# Molecular recognition of TsaB by a minibinder

The target was the bacterial tRNA threonylcarbamoyladenosine biosynthesis protein TsaB.

Target sequence: MRILALDTATESCSVALLIEGRSIAQEIELERGHAERILLMIDAVLAEAGVKLAGLDAIAFGRGPGSFTGVRLAASVTQGLAFGAGLGVVPVSDLQAVAQRALELSSTMSRVLVCNDARMGEVYWACYERGLDGLASAVGEERVGKPASVVLPSGWSSGQSSESSIYAVGRGFMAHPELRSIVSGGSAGVYEPLLPRALEIALLAAPEVAKGRLAGPEAALPVYLRDDVARVAQPKSLN

Starting binder sequence: MTEEQMEEFFEKLRKKGYEIIKEDFGDLAKEYAAIDVDEDGEPEVLMLNGKSPPPELVEKIRELIEELLEEFGLSKEDFDN

Backbone model:
Amino acid sequence: MRILALDTATESCSVALLIEGRSIAQEIELERGHAERILLMIDAVLAEAGVKLAGLDAIAFGRGPGSFTGVRLAASVTQGLAFGAGLGVVPVSDLQAVAQRALELSSTMSRVLVCNDARMGEVYWACYERGLDGLASAVGEERVGKPASVVLPSGWSSGQSSESSIYAVGRGFMAHPELRSIVSGGSAGVYEPLLPRALEIALLAAPEVAKGRLAGPEAALPVYLRDDVARVAQPKSLN
Amino acid sequence: MTEEQMEEFFEKLRKKGYEIIKEDFGDLAKEYAAIDVDEDGEPEVLMLNGKSPPPELVEKIRELIEELLEEFGLSKEDFDN
């Protein structure tokens, strides 16, 4: 199985090639210049593996949420490459990718709260559990909002004393330290400023590729949770 | 700019841009990676293997971007940095 993954949704710019049970990856943190860098990185990982685009089974990408221009770039590059090579695509949540990265770092944590910095005083956030396959499985929907609007799933009570019950990850916890009170009942010091990576995007895409659940290149589209911030329709923001 | 406006803009840009490549620039379709708009509202025509887009292609994409901006009631300042 050969999956090329890319992510440009945040200040992290990354490419991963999952190939024959191993991976080749590059990542760099940039403020700007993602477009030029991502293409060089794609060329480099394919050359290292001795694989052409036409030899891939799919292209996976971070479809957001994330920076507006970064998510658009990932979608545009994925669509262009997929059209040129006649490949299917797998869109992957950037929040899920952060959760997967957290699960790879800890064998004992099974519940992950992801809060990524969404700028303008808000966070992109979602909750995940470790599935039976070891992959991050969504609990509820992805959301955008003020830190005060972040709520845990029922049964994840922060008042139940367990040191390892909820893993708090993402740079939203750095931007808004008050968020730590949501998980303070357990995990002291497990606030990791993780960014999404193409490696975890490839891992999350692999079951979809194995099942032949690919989208056409035209479905390589971003997900924008905050189009005008006024379009968050009718969530009950507090339980 | 709304999410719906933005998606429609870039969907049209990508579709019409790819048609231009296929019709007027033949073999470049195999080397094409993406069409985008930079933070100054200028064309970004991305090619594989370190290749540069022909200036004539860049100019056609600029004209397409200008046409789409007018169609959507947008300006170059609507693109995020």
């Amino acid at each position: 199985m050969r999956i090329l993954a890319l992510d440009t949704a945040t200040e992290s710019c990354s490419v991963a090639l999952l190939i024959e049970g191993r991976s080749i990856a590059q990542e760099i943190e940039l403020e700007r210049g993602h477009a030029e860098r991502i293409l060089l990185m794609i060329d480099a990982v394919l050359a290292e593996a001795g694989v052409k685009l036409a030899g891939l089974d799919a292209i996976a990408f971070g479809r957001g949420p994330g920076s507006f221009t970064g998510v658009r770039l990932a979608a545009s590059v994925t669509q262009g490459l997929a059209f040129g090579a006649g490949l299917g695509v797998v869109p992957v949540s950037d929040l899920q990718a952060v959760a997967q990265r957290a699960l790879e770092l800890s064998s004992t944590m099974s519940r992950v709260l992801v809060c990524n910095d969404a700028r303008m005083g808000e966070v992109y956030w979602a909750c995940y559990e470790r599935g039976l396959d070891g992959l991050a499985s969504a609990v509820g929907e992805e959301r955008v909002g003020k830190p005060a609007s972040v709520v845990l799933p029922s049964g994840w009570s922060s008042g139940q004393s367990s040191e390892s019950s909820i893993y708090a990850v993402g740079r939203g916890f750095m931007a808004h330290p008050e968020l730590r009170s949501i998980v303070s009942g357990g995990s002291a010091g497990v606030y990791e400023p993780l960014l999404p990576r193409a490696l975890e995007i490839a891992l999350l895409a692999a079951p979809e590729v194995a099942k032949g659940r690919l989208a056409g290149p035209e479905a390589a589209l971003p997900v924008y949770l905050r189009d005008d911030v006024a379009r968050v329709a009718q969530p009950k923001s507090l339980n | 700019m709304t999410e719906e406006q933005m998606e429609e803009f870039f969907e049209k840009l990508r579709k019409k841009g790819y048609e231009i490549i296929k019709e007027d620039f033949g073999d470049l379709a195999k080397e094409y990676a993406a069409i985008d708009v930079d933070e100054d509202g200028e064309p970004e025509v991305l090619m594989l293997n370190g290749k540069s887009p022909p200036p004539e292609l860049v100019e056609k994409i600029r004209e397409l971007i200008e046409e789409l901006l007018e169609e959507f009631g947008l300006s170059k300042e609507d693109f995020d940095n």

Every structure and binding outcome described here was computed, not measured.

## Step 1. Binder position 3

With glycine in place of Glu3, one would expect the binder to hold the target about as tightly as the starting design did. This first-helix glutamate had packed against target Tyr224 and hydrogen-bonded to its backbone, but lay near the like-charged target Asp227. Glycine gave up both the contacts and the repulsion, which may have balanced out. The starting design remained the running best.

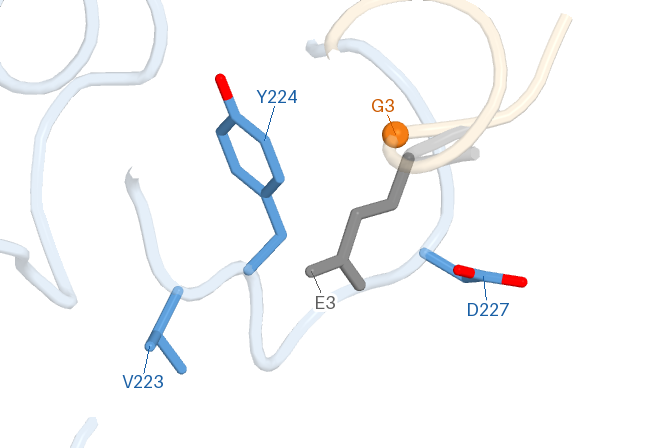
Glycine in place of Glu3 near target Tyr224 and Asp227, with the old side chain gray, the new residue orange and target residues blue. In every panel, a dashed line is a polar contact in that particular model; some don't hold up in repeat predictions, and the text doesn't count them.

## Step 2. Binder positions 10, 33 and 39

With tyrosine in place of Phe10, asparagine in place of Ala33 and isoleucine in place of Glu39, the predicted interface became far weaker. Phe10 had rested against target Arg72, while Glu39 had no steady partner. Ala33, in the first strand, faced a mostly nonpolar target patch that may have been inhospitable to an amide. The variant could not be placed reliably and was dropped.

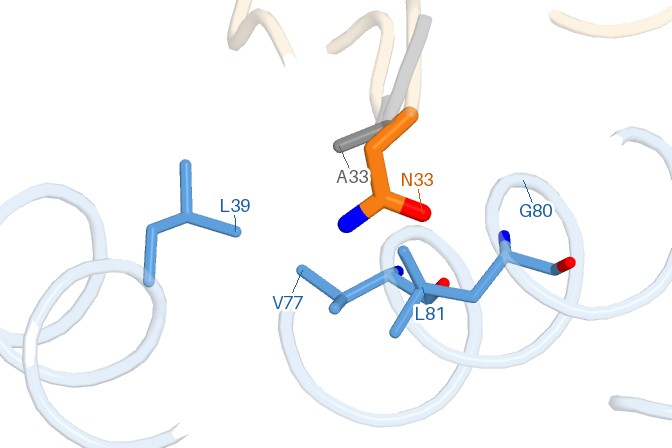
Asparagine in place of Ala33, overlaid on the earlier pose near target Leu39, Val77, Gly80 and Leu81.

## Step 3. Binder positions 29 and 50

Incorporating valine in place of Ala29 and lysine in place of Gly50 boosted predicted affinity. Both sat in loops. Valine, like alanine, only grazed target Gly84, but lysine reached target Leu40, and its long hydrocarbon stem plausibly added nonpolar contact. Although binder Arg14 lost its hydrogen bond to target Gln79, the pair entered the running best.

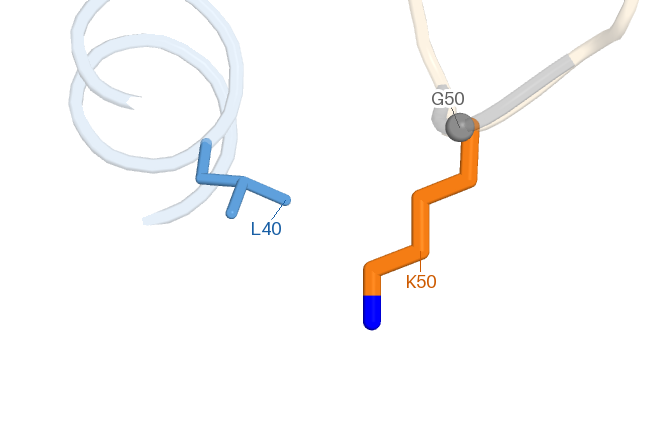
Lysine in place of Gly50 beside target Leu40.

## Step 4. Binder positions 3, 7 and 33

With glutamine in place of Glu3, threonine in place of Glu7 and glutamine in place of Ala33, binding probably deteriorated sharply. Both glutamates had packed against target Tyr224, and Glu7 against target Pro222 too. Position 33 again received a larger, polar side chain, but without a trustworthy pose the cause stayed uncertain. None was kept.

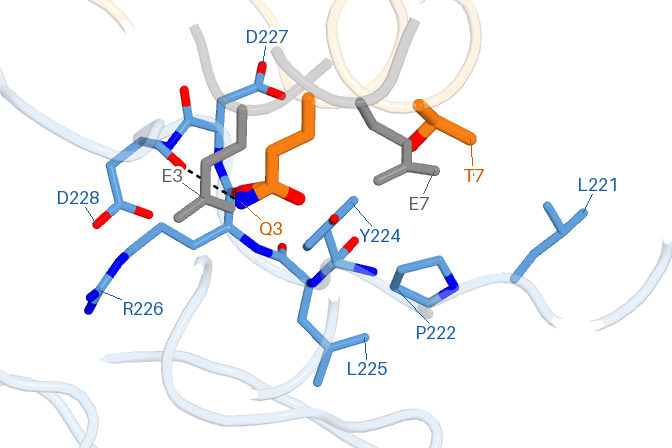
Glutamine in place of Glu3 and threonine in place of Glu7 near target Pro222, Tyr224 and Asp227.

## Step 5. Binder positions 4, 32 and 44

All told, the variant with lysine in place of Glu4, phenylalanine in place of Tyr32 and tyrosine in place of Glu44 was predicted to bind far more weakly. Only the loop residue Tyr32 had made real contact, lying against target Gly80. No dependable complex emerged, which the old contacts did little to explain, and the variant was discarded.

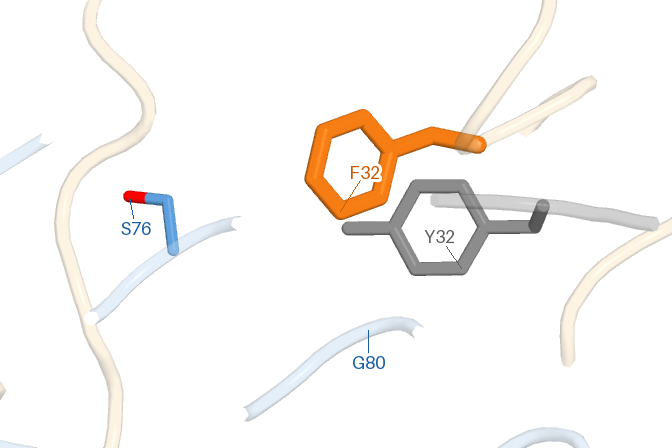
Phenylalanine in place of Tyr32, overlaid on the earlier pose near target Ser76 and Gly80.

## Step 6. Binder positions 10, 11 and 14

Threonine in place of Phe10, lysine in place of Glu11 and tyrosine in place of Arg14 were predicted to leave the binder far better able to bind. All lay in the first helix. Threonine kept the packing against target Arg72 and added a hydrogen bond, while lysine preserved contact with target Leu221. Arg14 had hydrogen-bonded to target Ser76 and packed against it and Gln79. Tyrosine instead bonded to the backbone of target Arg72 and spread across Ala75, Ser76, Gln79 and Leu221.

A broad ring with a polar tip seemed well suited to this mixed surface, and the smaller residue at position 10 may have made room for it. Binder Ala33 also settled against target Leu39, though the loop at binder positions 49 and 50 lost contacts. The three mutations shared the credit and joined the running best.

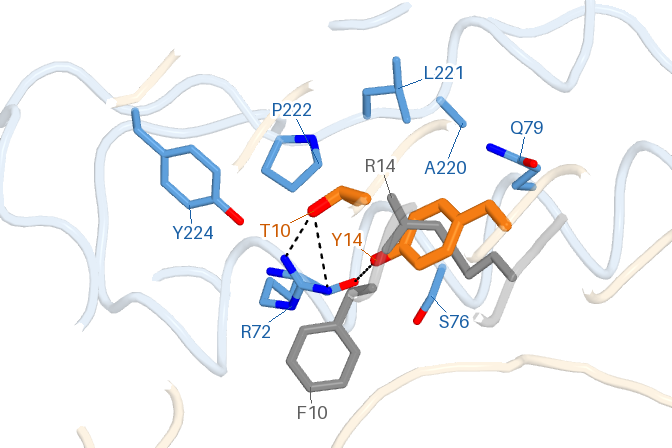
Tyrosine in place of Arg14 and threonine in place of Phe10 among target Arg72, Ser76, Gln79 and Leu221.

## Step 7. Binder position 18

One would expect the variant with valine in place of Tyr18 to bind about as tightly as the running best. Valine still packed against target Phe83, now joined by binder Lys22 and Tyr32, suggesting that this first-helix position did not require a ring. The running best kept its tyrosine.

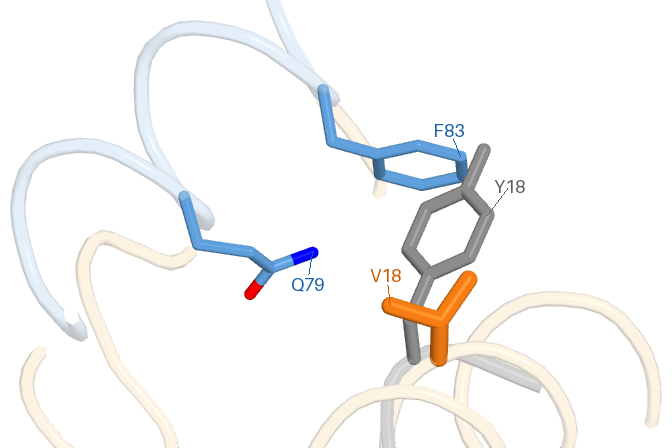
Valine in place of Tyr18 near target Gln79 and Phe83.

## Step 8. Binder positions 29 and 48

With alanine in place of Val29 and glutamate in place of Leu48, the modelled interface became much weaker. Position 29 still just brushed target Gly84. Glutamate inherited leucine's contact with target Leu81, probably at the cost of stripping water from a charge. Binder Tyr14 also lost its hydrogen bond to the target backbone. Neither mutation was retained.

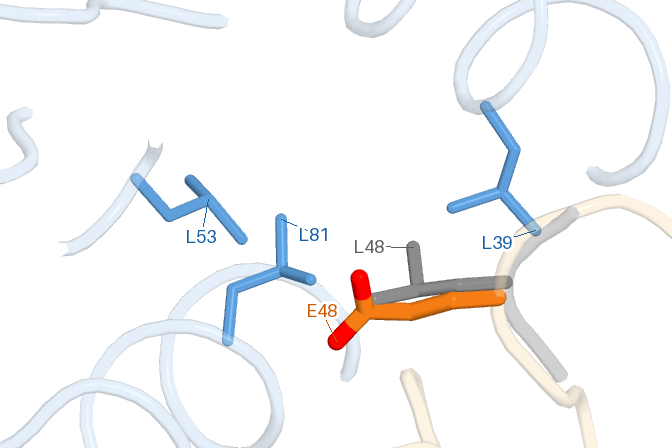
Glutamate in place of Leu48 near target Leu39, Leu53 and Leu81.

## Step 9. Binder positions 10, 34 and 79

Incorporating glutamine in place of Thr10, histidine in place of Ala34 and methionine in place of Phe79 greatly reduced predicted affinity. Glutamine touched target Arg72 without threonine's hydrogen bond, and methionine lost the packing against target Phe68. Ala34 had fitted against target Ser76 and Val77, whereas histidine met Leu73 and hydrogen-bonded to Ser76. The binder shifted, perhaps to accommodate that bulk, and the variant was set aside.

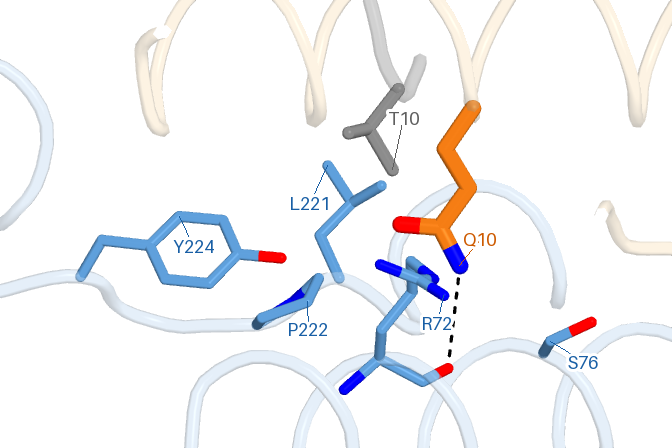
Glutamine in place of Thr10 near target Arg72, Ser76 and Pro222.

## Step 10. Binder position 3

With aspartate in place of Glu3, binding probably persisted almost unchanged. The shorter acid still packed against target Tyr224 and still lay near the negative charge of target Asp227, which it now touched. The running best stood.

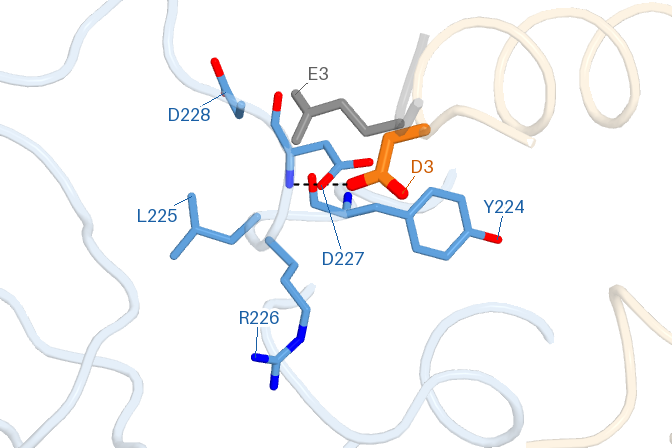
Aspartate in place of Glu3 beside target Tyr224 and Asp227.

## Step 11. Binder positions 33 and 48

All told, the variant with asparagine in place of Ala33 and serine in place of Leu48 bound far more weakly in the prediction. Position 33 lost its packing against target Leu39, and position 48 its packing against target Leu81. Polar groups apparently made poor partners for these leucines, and both mutations were dropped.

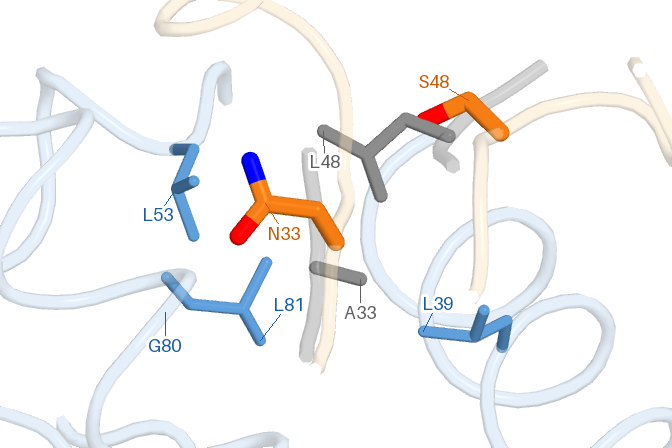
Asparagine in place of Ala33 and serine in place of Leu48 near target Leu39 and Leu81.

## Step 12. Binder positions 6, 18 and 46

Arginine in place of Met6, lysine in place of Tyr18 and alanine in place of Leu46 were predicted to leave the binder much less able to bind. Met6 had nestled among target Phe68, Tyr224 and Val229, Tyr18 against target Phe83, and Leu46 against target Leu39. Charging or shortening these side chains plausibly undid hydrophobic packing, though no reliable pose was available to show it. The variant was abandoned.

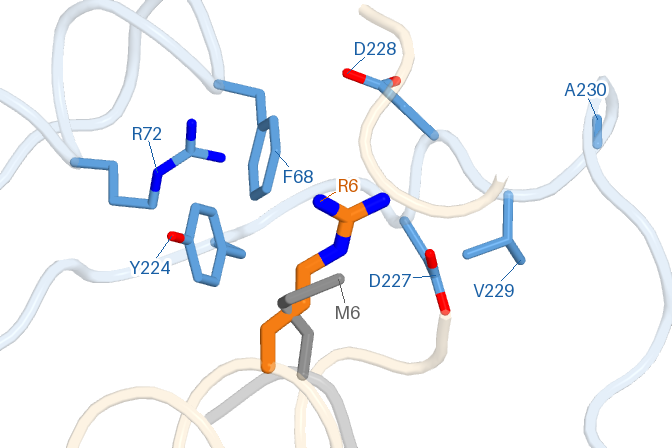
Arginine in place of Met6 near target Phe68, Tyr224 and Val229.

## Step 13. Binder position 77

With aspartate in place of Glu77, one would expect about the same affinity as for the running best, which was retained. The loop glutamate had scarcely reached target Arg231, so little was at stake when the shorter aspartate found no steady partner.

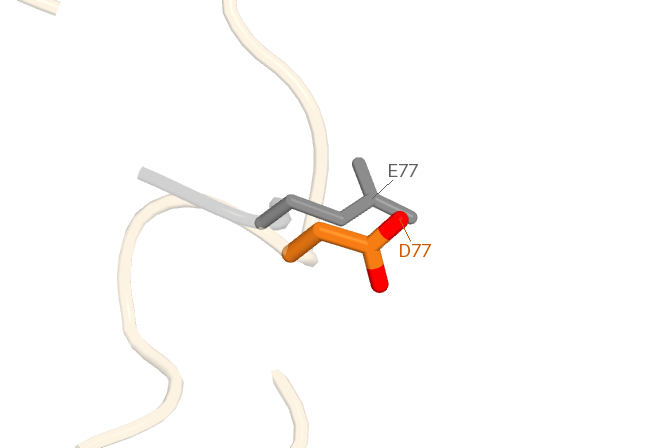
Aspartate in place of Glu77, with no target residue near enough to be drawn.

## Step 14. Binder positions 14 and 81

With arginine in place of Tyr14 and leucine in place of Asn81, the computed interface became far weaker. Arginine engaged only target Ser76, giving up tyrosine's broad footprint and backbone hydrogen bond. The terminal leucine gained packing against target Phe68, Val229 and Ala230, but the pose shifted and binder Thr10, Lys11 and Ala33 lost contacts. This was consistent with an anchoring role for Tyr14, without isolating it. Neither mutation was adopted.

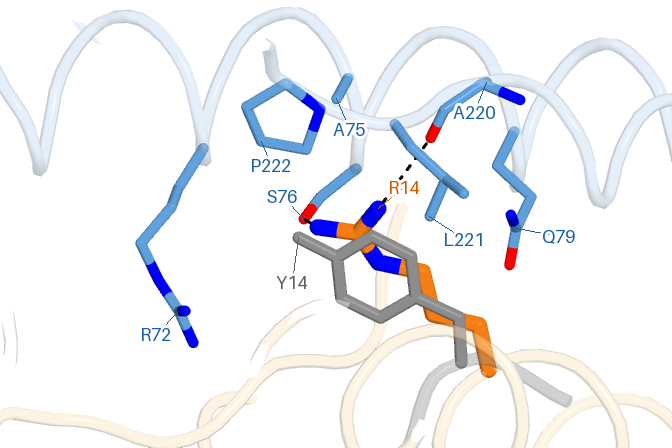
Arginine in place of Tyr14 near target Arg72, Ala75, Ser76, Gln79 and Leu221.

## Step 15. Binder position 1

Incorporating leucine in place of Met1 sharply reduced predicted affinity. The methionine had packed against target Ala230, and the variant could not be positioned with confidence. One peripheral contact hardly explained so large an effect. Met1 stayed.

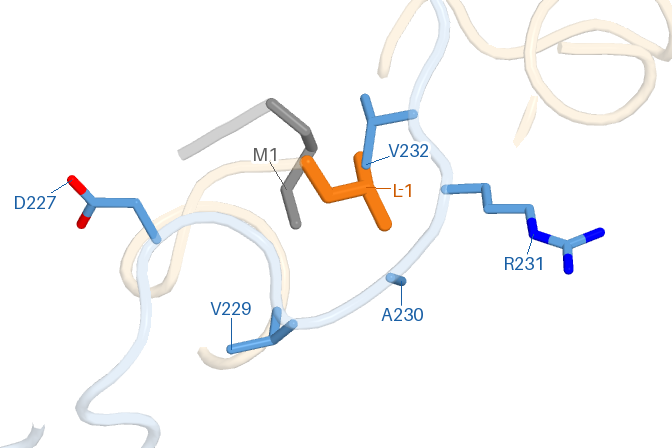
Leucine in place of Met1, overlaid on the earlier pose near target Val229, Ala230 and Arg231.

## Step 16. Binder position 18

With phenylalanine in place of Tyr18, binding probably deteriorated. The ring still packed against target Phe83, and the contacts offered no explanation. Loss of the hydroxyl alone seemed insufficient, since valine also lacked it and had been tolerated. Tyrosine was retained.

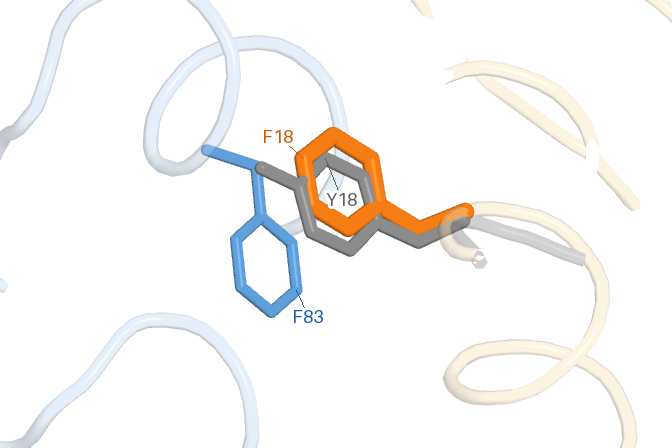
Phenylalanine in place of Tyr18 beside target Phe83.

## Step 17. Binder position 7

All told, the variant with arginine in place of Glu7 was predicted to bind more strongly and became the running best. Glutamate had packed against target Tyr224, whereas arginine made no steady contact. Elsewhere, binder Phe79 gained packing against target Arg72. The charge reversal may have suited the nearby target loop bearing Asp227 and Asp228, but no direct interaction established this.

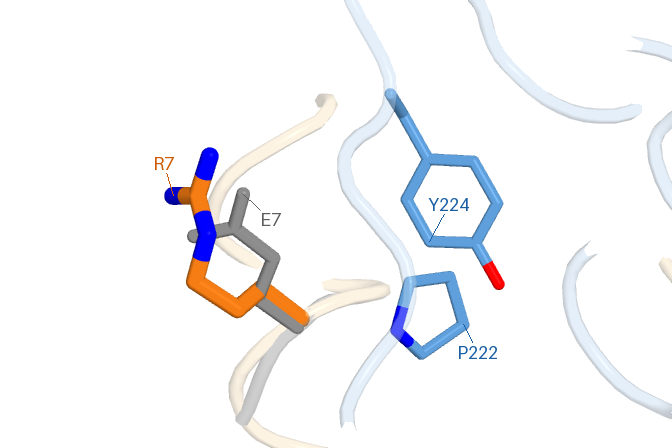
Arginine in place of Glu7 near target Pro222 and Tyr224.

## What the predictions favor

The best design overall combined Arg7, Thr10, Lys11, Tyr14, Val29 and Lys50. It had a confidently modelled interface and was predicted to bind far better than the starting design.

Final binder sequence: MTEEQMREFTKKLYKKGYEIIKEDFGDLVKEYAAIDVDEDGEPEVLMLNKKSPPPELVEKIRELIEELLEEFGLSKEDFDN

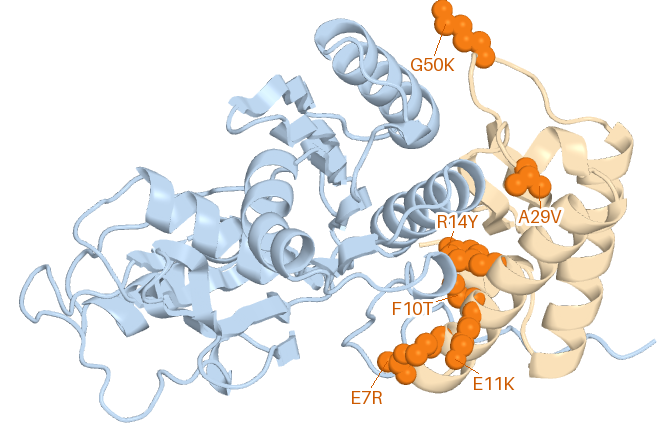
The final complex, with the target pale blue, the binder pale orange and side chains that differ from the start as orange spheres.

The predictions favored a binder that gripped the target helix around Arg72 and Ser76. Binder Tyr14 supplied a broad ring and a backbone hydrogen bond, Thr10 a small hydrogen-bonding partner for target Arg72, and Asp36 a salt bridge to the same arginine. Binder Asp80 formed another salt bridge, with target Arg231.

Around this center, the favored contacts were largely nonpolar. Binder Met6 and Phe79 met target Phe68, Ala33 and Leu46 met target Leu39, and Leu48 met target Leu81, while the small Ala34 fitted against target Ser76 and Val77. Tyrosine or valine served at binder position 18, and arginine was preferred to glutamate at 7. Positions 3 and 77 tolerated the single mutations tried.

The predictions disfavored polar or charged replacements at binder positions 6, 33 and 48, bulk at 34 and arginine at 14, although each was tested only alongside other mutations. Leucine at position 1 and phenylalanine at 18 were each disfavored on their own, despite their conservative chemistry.